Researcher: The target is an Sm domain-containing protein from Sulfolobaceae: MSDAKIVLENLLDKSILIIVRWDIRIKGTLKGFDNHLNVLLTDAEEIIDETKSRKLGTIVIRGDSITYIYAVE

The starting antibody Fv, numbered sequentially along each chain, is: VH: EVQLVESGGDLVKPGGSLKLSCAASRFSIKFYFMSWVRQTPDKRLEWVATINLDGSEKYYPDSVKGRFTISRDNAKNTLYLQMSSLRSEDTAMYYCARKFSGAMSYWGQGTSVTVSS VL: DVVMTQTPLSLPVSLGDQASISCRSSQSLLLFFGTNALHWYLQKPGQSPKVLMYKAPYRASGVSDRFSGSGSGTDFTLKISRVEAEDLGVYFCSQNLEGKTTFGAGTKLELK

Predicted structure:
Amino acid sequence: MSDAKIVLENLLDKSILIIVRWDIRIKGTLKGFDNHLNVLLTDAEEIIDETKSRKLGTIVIRGDSITYIYAVE
Amino acid sequence: EVQLVESGGDLVKPGGSLKLSCAASRFSIKFYFMSWVRQTPDKRLEWVATINLDGSEKYYPDSVKGRFTISRDNAKNTLYLQMSSLRSEDTAMYYCARKFSGAMSYWGQGTSVTVSS
Amino acid sequence: DVVMTQTPLSLPVSLGDQASISCRSSQSLLLFFGTNALHWYLQKPGQSPKVLMYKAPYRASGVSDRFSGSGSGTDFTLKISRVEAEDLGVYFCSQNLEGKTTFGAGTKLELK
Repeated sequence: MSDAKIVLENLLDKSILIIVRWDIRIKGTLKGFDNHLNVLLTDAEEIIDETKSRKLGTIVIRGDSITYIYAVE
Repeated sequence: EVQLVESGGDLVKPGGSLKLSCAASRFSIKFYFMSWVRQTPDKRLEWVATINLDGSEKYYPDSVKGRFTISRDNAKNTLYLQMSSLRSEDTAMYYCARKFSGAMSYWGQGTSVTVSS
Repeated sequence: DVVMTQTPLSLPVSLGDQASISCRSSQSLLLFFGTNALHWYLQKPGQSPKVLMYKAPYRASGVSDRFSGSGSGTDFTLKISRVEAEDLGVYFCSQNLEGKTTFGAGTKLELK
């Protein structure tokens, strides 16, 4: 199991922030991932600025578009 | 009150080199993509470089690729632009910008670069 | 490169007028989750640019609801319902597809 998959397993059911290519920011609850690091988020939101977000619901983000993943504190 | 303060702009001759700095305060640059954008004398805006959070990826338009290098020192909270092989068309006001969600969310006050013989 | 075309380049107005600025891109700016990689900036006289709108319709913090953005894909519009003196300046649109940013040429909003 890759180190990235170990990190993602520890983030299951937690609120995370994903930065996709070109500094697009998405927050949501991590509900799953696959061997290609595609991730399933629930209650997902696109972050528009520091104070505003846009609801996306349940989404899958392709692993090849992800630059960073953070736990939300 | 995010602050970005550029410095290092100067008058240089064609073919010369110059290093610009951008000191950030009241936020940590380590959490943001950072960019340089220039405004030419005709008032047009031109993006010239972007750097990701840790500096592992850097992006440039063809007009400056190979001549300009963006870098960051997250410990000093400072962004840099190394310019070389300068041309008259590089004459501009150079702005440091913090990116958020794909936009240039905050801009500095600019530092002026003039390239003339 | 994605070409951004703004019209008009100069927009003379009286205070209280409605103003409308167009921005068109040579490629679709629509992202897969439904927002557009299109942003607006205002540069007031003697100042650096400041972000005005994110992703077409989303106002930046502190921006009056007199500003509205619309459009999707290739055609975008910024509207000001009642122009005030502090709205004067140059408006730029930009795109940020694929890590490359290009700007429109600007629209100067100025008094008649």

Modeller: Every structure and outcome here is computed, not measured.

Researcher: The first step pairs heavy-chain N52Q and S101Y. N52 hydrogen-bonds to target Y68, and S101 to target D23 and the backbone of I47 and I48. What happens?

Modeller: Predicted binding is reduced, so the start remains the working design. No reliable bound structure emerges. Tyrosine may be too bulky for serine's place against the target backbone, though N52Q could also contribute.

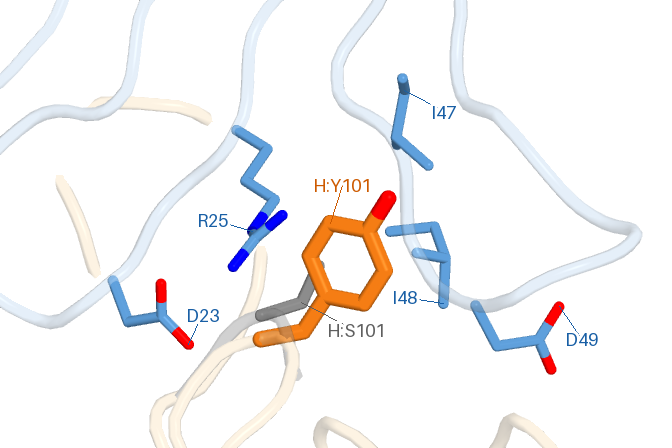
Heavy-chain S101Y near target D23, I47 and I48, with the old side chain gray, the new one orange and target residues blue. Here and below, any dashes link polar atoms that lie close in one sampled model; some don't hold up in repeat predictions, and the text doesn't count them.

Researcher: What about heavy-chain F100L with light-chain F32R? F100 hydrogen-bonds through its backbone to target D23 and lies against R25 and I47 through E50; F32 grazes target V60.

Modeller: Predicted binding is improved, and both mutations enter the working design. L100 keeps target R25, D49 and E50, while R32 hydrogen-bonds to S65. Heavy-chain L53 and D54 gain backbone hydrogen bonds to target Y68, and L53 reaches Y70. The smaller leucine may let the loops settle, but either mutation could be responsible.

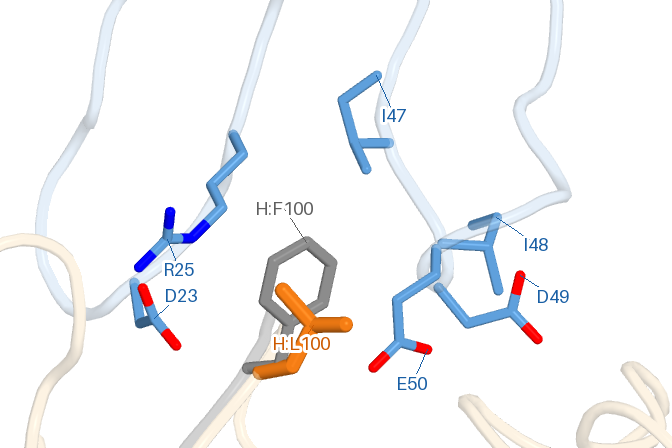
Heavy-chain F100L beside target R25, D49 and E50.

Researcher: And heavy-chain F31Y with light-chain R32F? F31 rests on target Y70 and makes a backbone hydrogen bond to R25; R32 bonds to target S65.

Modeller: That scores below the working design. Y31 keeps R25 but loses Y70, F32 finds no lasting partner, and the new backbone bonds to Y68 disappear. Phenylalanine cannot replace arginine's hydrogen bond, and the added hydroxyl at 31 may fit poorly.

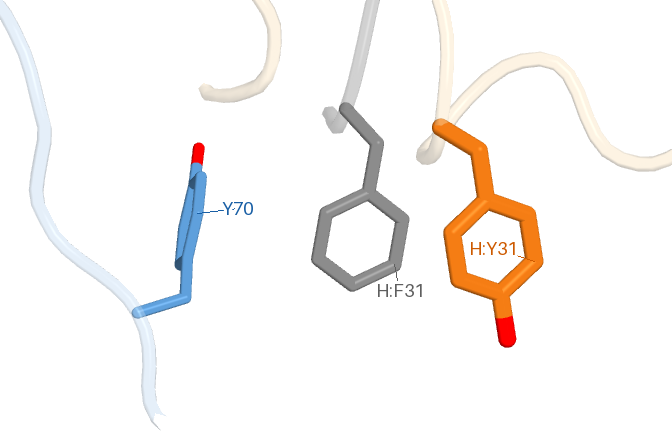
Heavy-chain F31Y beside target Y70.

Researcher: Suppose heavy-chain F31K accompanies S101Y, changing the residue on target Y70 and the serine bonded to D23, I47 and I48?

Modeller: Predicted binding is greatly reduced. K31 loses Y70. Y101 spreads across target R25 and I47 through E50, but forfeits the hydrogen bonds to the I47 and I48 backbone, and neighbouring contacts go too. Extra surface seems a poor substitute for those bonds.

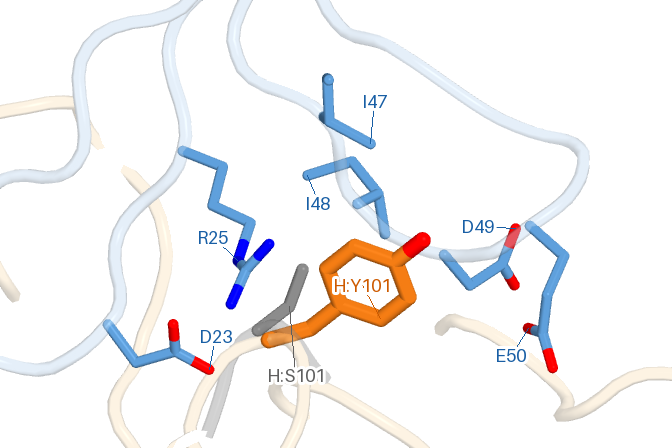
Heavy-chain S101Y among target R25, I47, I48, D49 and E50.

Researcher: How do heavy-chain S101W and light-chain T35H fare? S101 has those same bonds, while T35 hydrogen-bonds to target E46 and touches R54.

Modeller: They score far below the working design, without a dependable pose. Both put rings where small hydroxyl side chains make hydrogen bonds, so crowding is plausible.

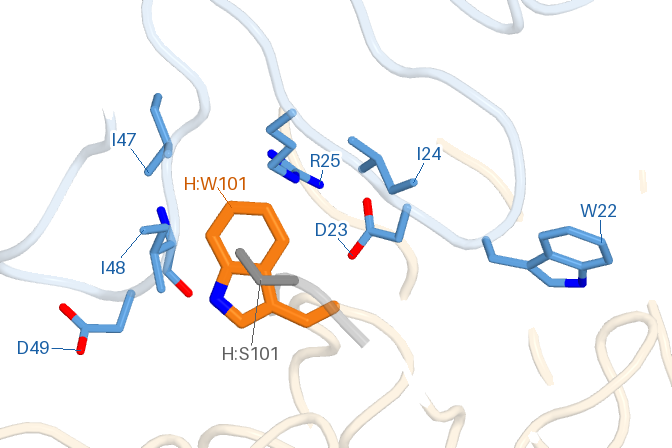
Heavy-chain S101W near target D23, I47 and I48.

Researcher: Next is heavy-chain I29F with light-chain T35S. I29 has no regular target contact; T35 still meets target E46 and R54.

Modeller: The pair scores above the working design and is kept. F29 stays off the target, and S35 preserves both contacts. Light-chain F33, K55 and Y58 add packing against target I59, E46 and R54, respectively, although heavy-chain L100 loses R25 and E50, and G102 its bond to D23. Shedding a methyl while keeping the hydroxyl may let the light chain nestle closer, but I29F could act indirectly.

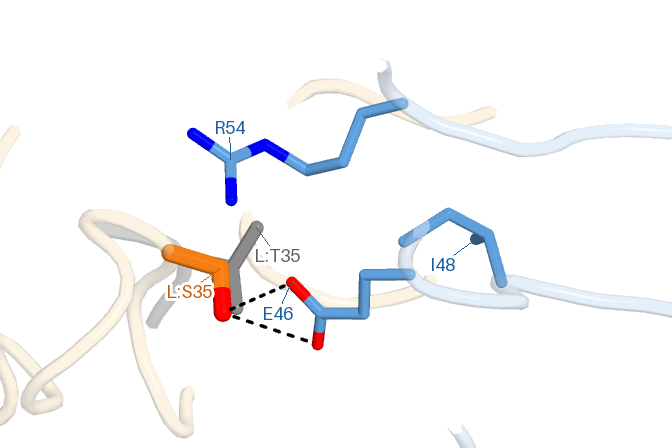
Light-chain T35S beside target E46 and R54.

Researcher: What of heavy-chain F31L with light-chain E98R? F31 meets target R25 and Y70, and E98 leans on target W22.

Modeller: Predicted binding is essentially unchanged, so neither is adopted. Both replacements keep those contacts. Leucine apparently supplies enough hydrophobic surface, and the W22 contact may depend little on charge.

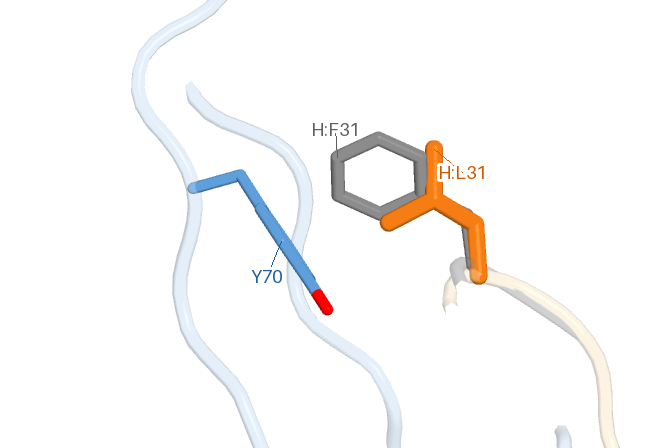
Heavy-chain F31L beside target Y70.

Researcher: Now take heavy-chain S101Y with Y106F. S101 bonds to target D23, I47 and I48, while Y106 only brushes E50.

Modeller: Predicted binding is sharply reduced, and the complex has no trustworthy arrangement. Y106 contributes little direct contact, so suspicion again falls on bulk at 101, though that mutation never appears alone.

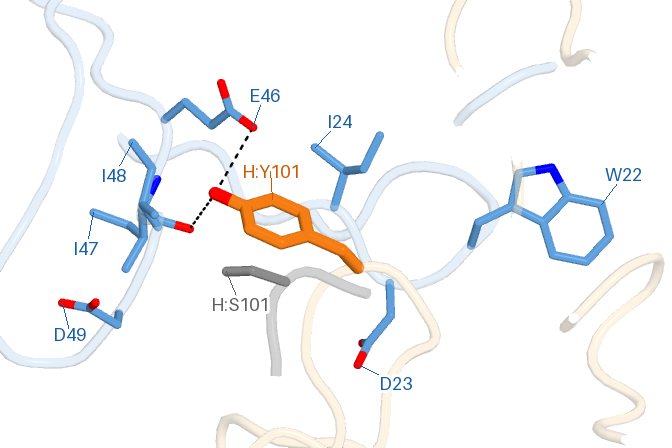
Heavy-chain S101Y near target D23, I47 and I48.

Researcher: How about heavy-chain F31H with light-chain Y58K? F31 covers target Y70, and Y58 lies across target I48 and R54.

Modeller: This scores far below the working design, and the pose is uncertain. Both sites become more polar, probably weakening packing, and lysine could repel R54.

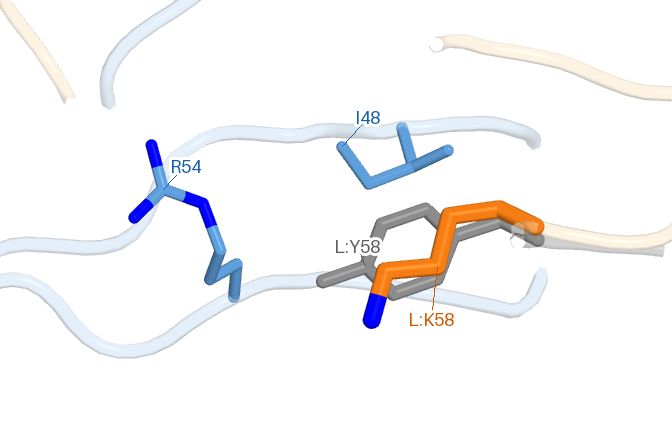
Light-chain Y58K near target I48 and R54.

Researcher: And heavy-chain L53A with light-chain G34I? L53 sits against target Y68; G34 scarcely reaches target R54.

Modeller: The reduction in predicted binding is large, with no convincing pose. Alanine may leave Y68 uncovered, while isoleucine could strain a loop that relies on glycine's flexibility.

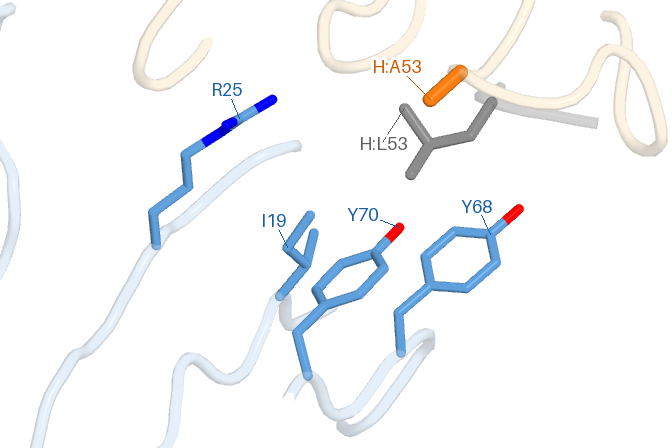
Heavy-chain L53A near target Y68 and Y70.

Researcher: What if heavy-chain F31L, at the target Y70 contact, comes with heavy-chain R98Y? R98 forms a salt bridge with target E50.

Modeller: Predicted binding is reduced. Y98 offers E50 only a neutral hydrogen bond, and L31 loses Y70 this time. Since F31L seems tolerated in its other pairing, the missing charge is the likelier cause.

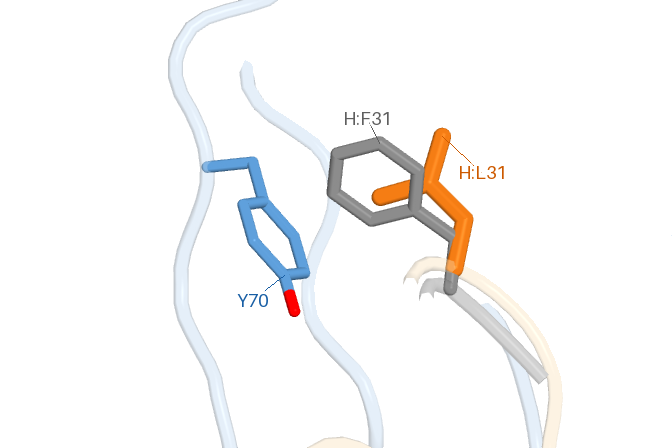
Heavy-chain F31L near target Y70.

Researcher: Consider heavy-chain G102I with light-chain G99D. These glycines skim target D23 and W22, respectively.

Modeller: The result scores below the working design, even though I102 now presses against D23 and D99 against W22. A greasy group beside an acid, or an acid beside an aromatic ring, may be poorly matched, and both loops lose flexibility.

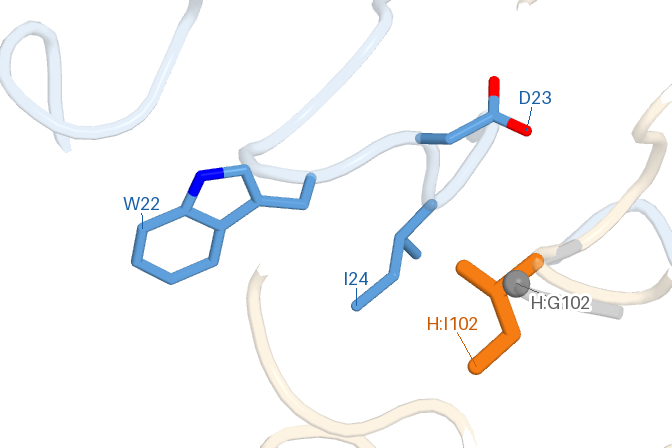
Heavy-chain G102I near target W22, D23 and I24.

Researcher: What about heavy-chain K30S with light-chain N96S? K30 has no persistent target contact, and N96 just grazes target W22.

Modeller: Predicted binding is improved, and the working design takes both. Neither serine holds a target contact, and heavy-chain S101 loses its backbone bond to D23. The contacts don't explain this gain.

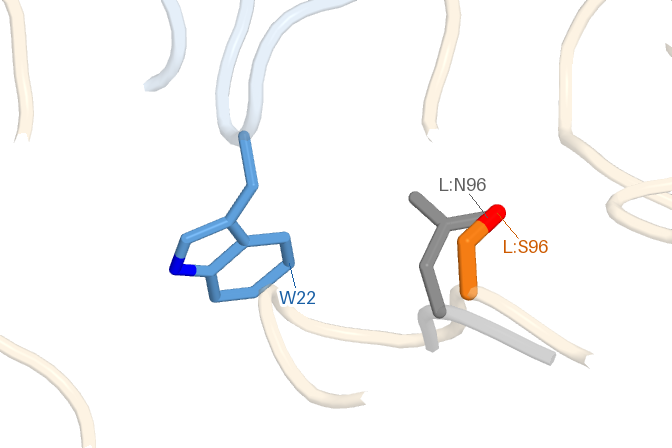
Light-chain N96S near target W22.

Researcher: And heavy-chain Y32H with light-chain Y58N? Y32 lightly touches target R25 and E50; Y58 packs against target I48 and R54 and hydrogen-bonds to the latter.

Modeller: That scores below the working design. H32 only brushes R25, N58 retains only I48, and light-chain S35 also loses R54. Asparagine is probably too short to span both residues as tyrosine does.

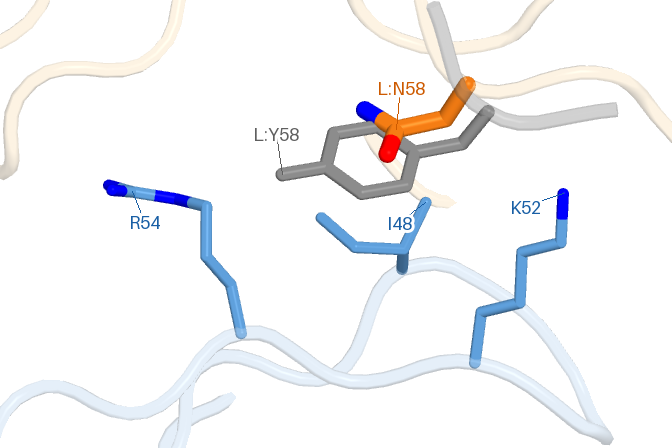
Light-chain Y58N near target I48, K52 and R54.

Researcher: What do light-chain A37G and T101H do? Neither original residue steadily touches the target.

Modeller: Predicted binding is about the same, so they are left out. The replacements also stay clear of the target, which likely explains the indifference.

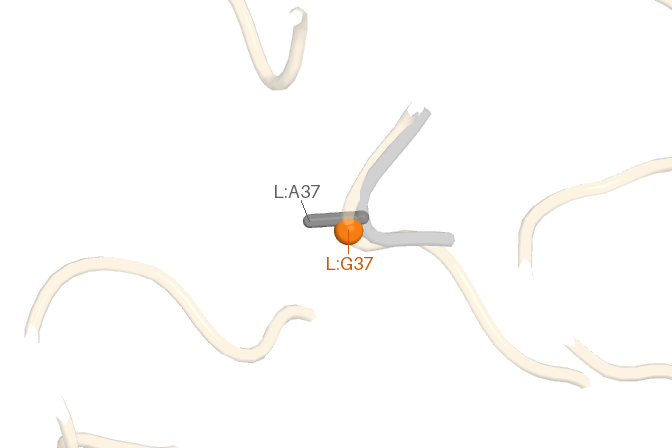
Light-chain A37G, with no target residue close enough to draw.

Researcher: Which design is best overall?

Modeller: The one carrying heavy-chain I29F, K30S and F100L with light-chain F32R, T35S and N96S. It scores far above the start, with a moderately confident predicted interface: VH: EVQLVESGGDLVKPGGSLKLSCAASRFSFSFYFMSWVRQTPDKRLEWVATINLDGSEKYYPDSVKGRFTISRDNAKNTLYLQMSSLRSEDTAMYYCARKLSGAMSYWGQGTSVTVSS VL: DVVMTQTPLSLPVSLGDQASISCRSSQSLLLRFGSNALHWYLQKPGQSPKVLMYKAPYRASGVSDRFSGSGSGTDFTLKISRVEAEDLGVYFCSQSLEGKTTFGAGTKLELK

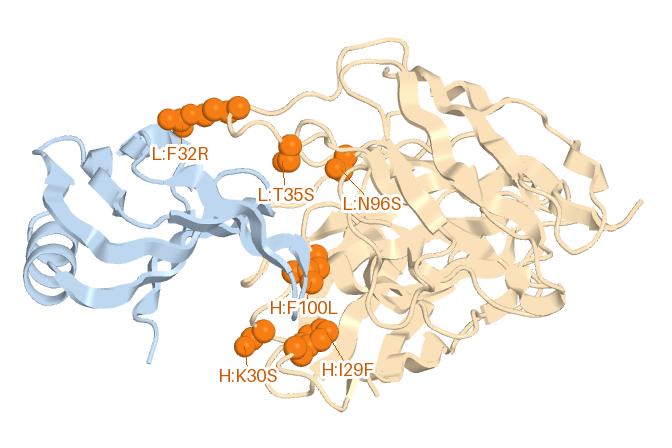
The final complex, with the target pale blue, the binder pale orange and side chains that differ from the start as orange spheres.

Researcher: So what does this target want from a binder?

Modeller: The predictions favor small hydroxyl side chains at heavy-chain 101, against the target's I47 and I48 backbone, and light-chain 35, against E46. They favor complementary charges: heavy-chain R98 and E57 opposite target E50 and R21, and light-chain K55 opposite E46, though only R98 is probed.

Packing comes from hydrophobic heavy-chain 31, 53 and 100 on target Y70, Y68 and D49, light-chain Y58 across I48 and R54, and the unaltered light-chain F33 on I24, L56 and I59.

With mutations always paired, individual effects remain inferences. Still, the predictions argue against rings at heavy-chain 101, shrinking those packing residues or making them more polar, removing the E50 salt bridge, and enlarging interface glycines merely to add contact.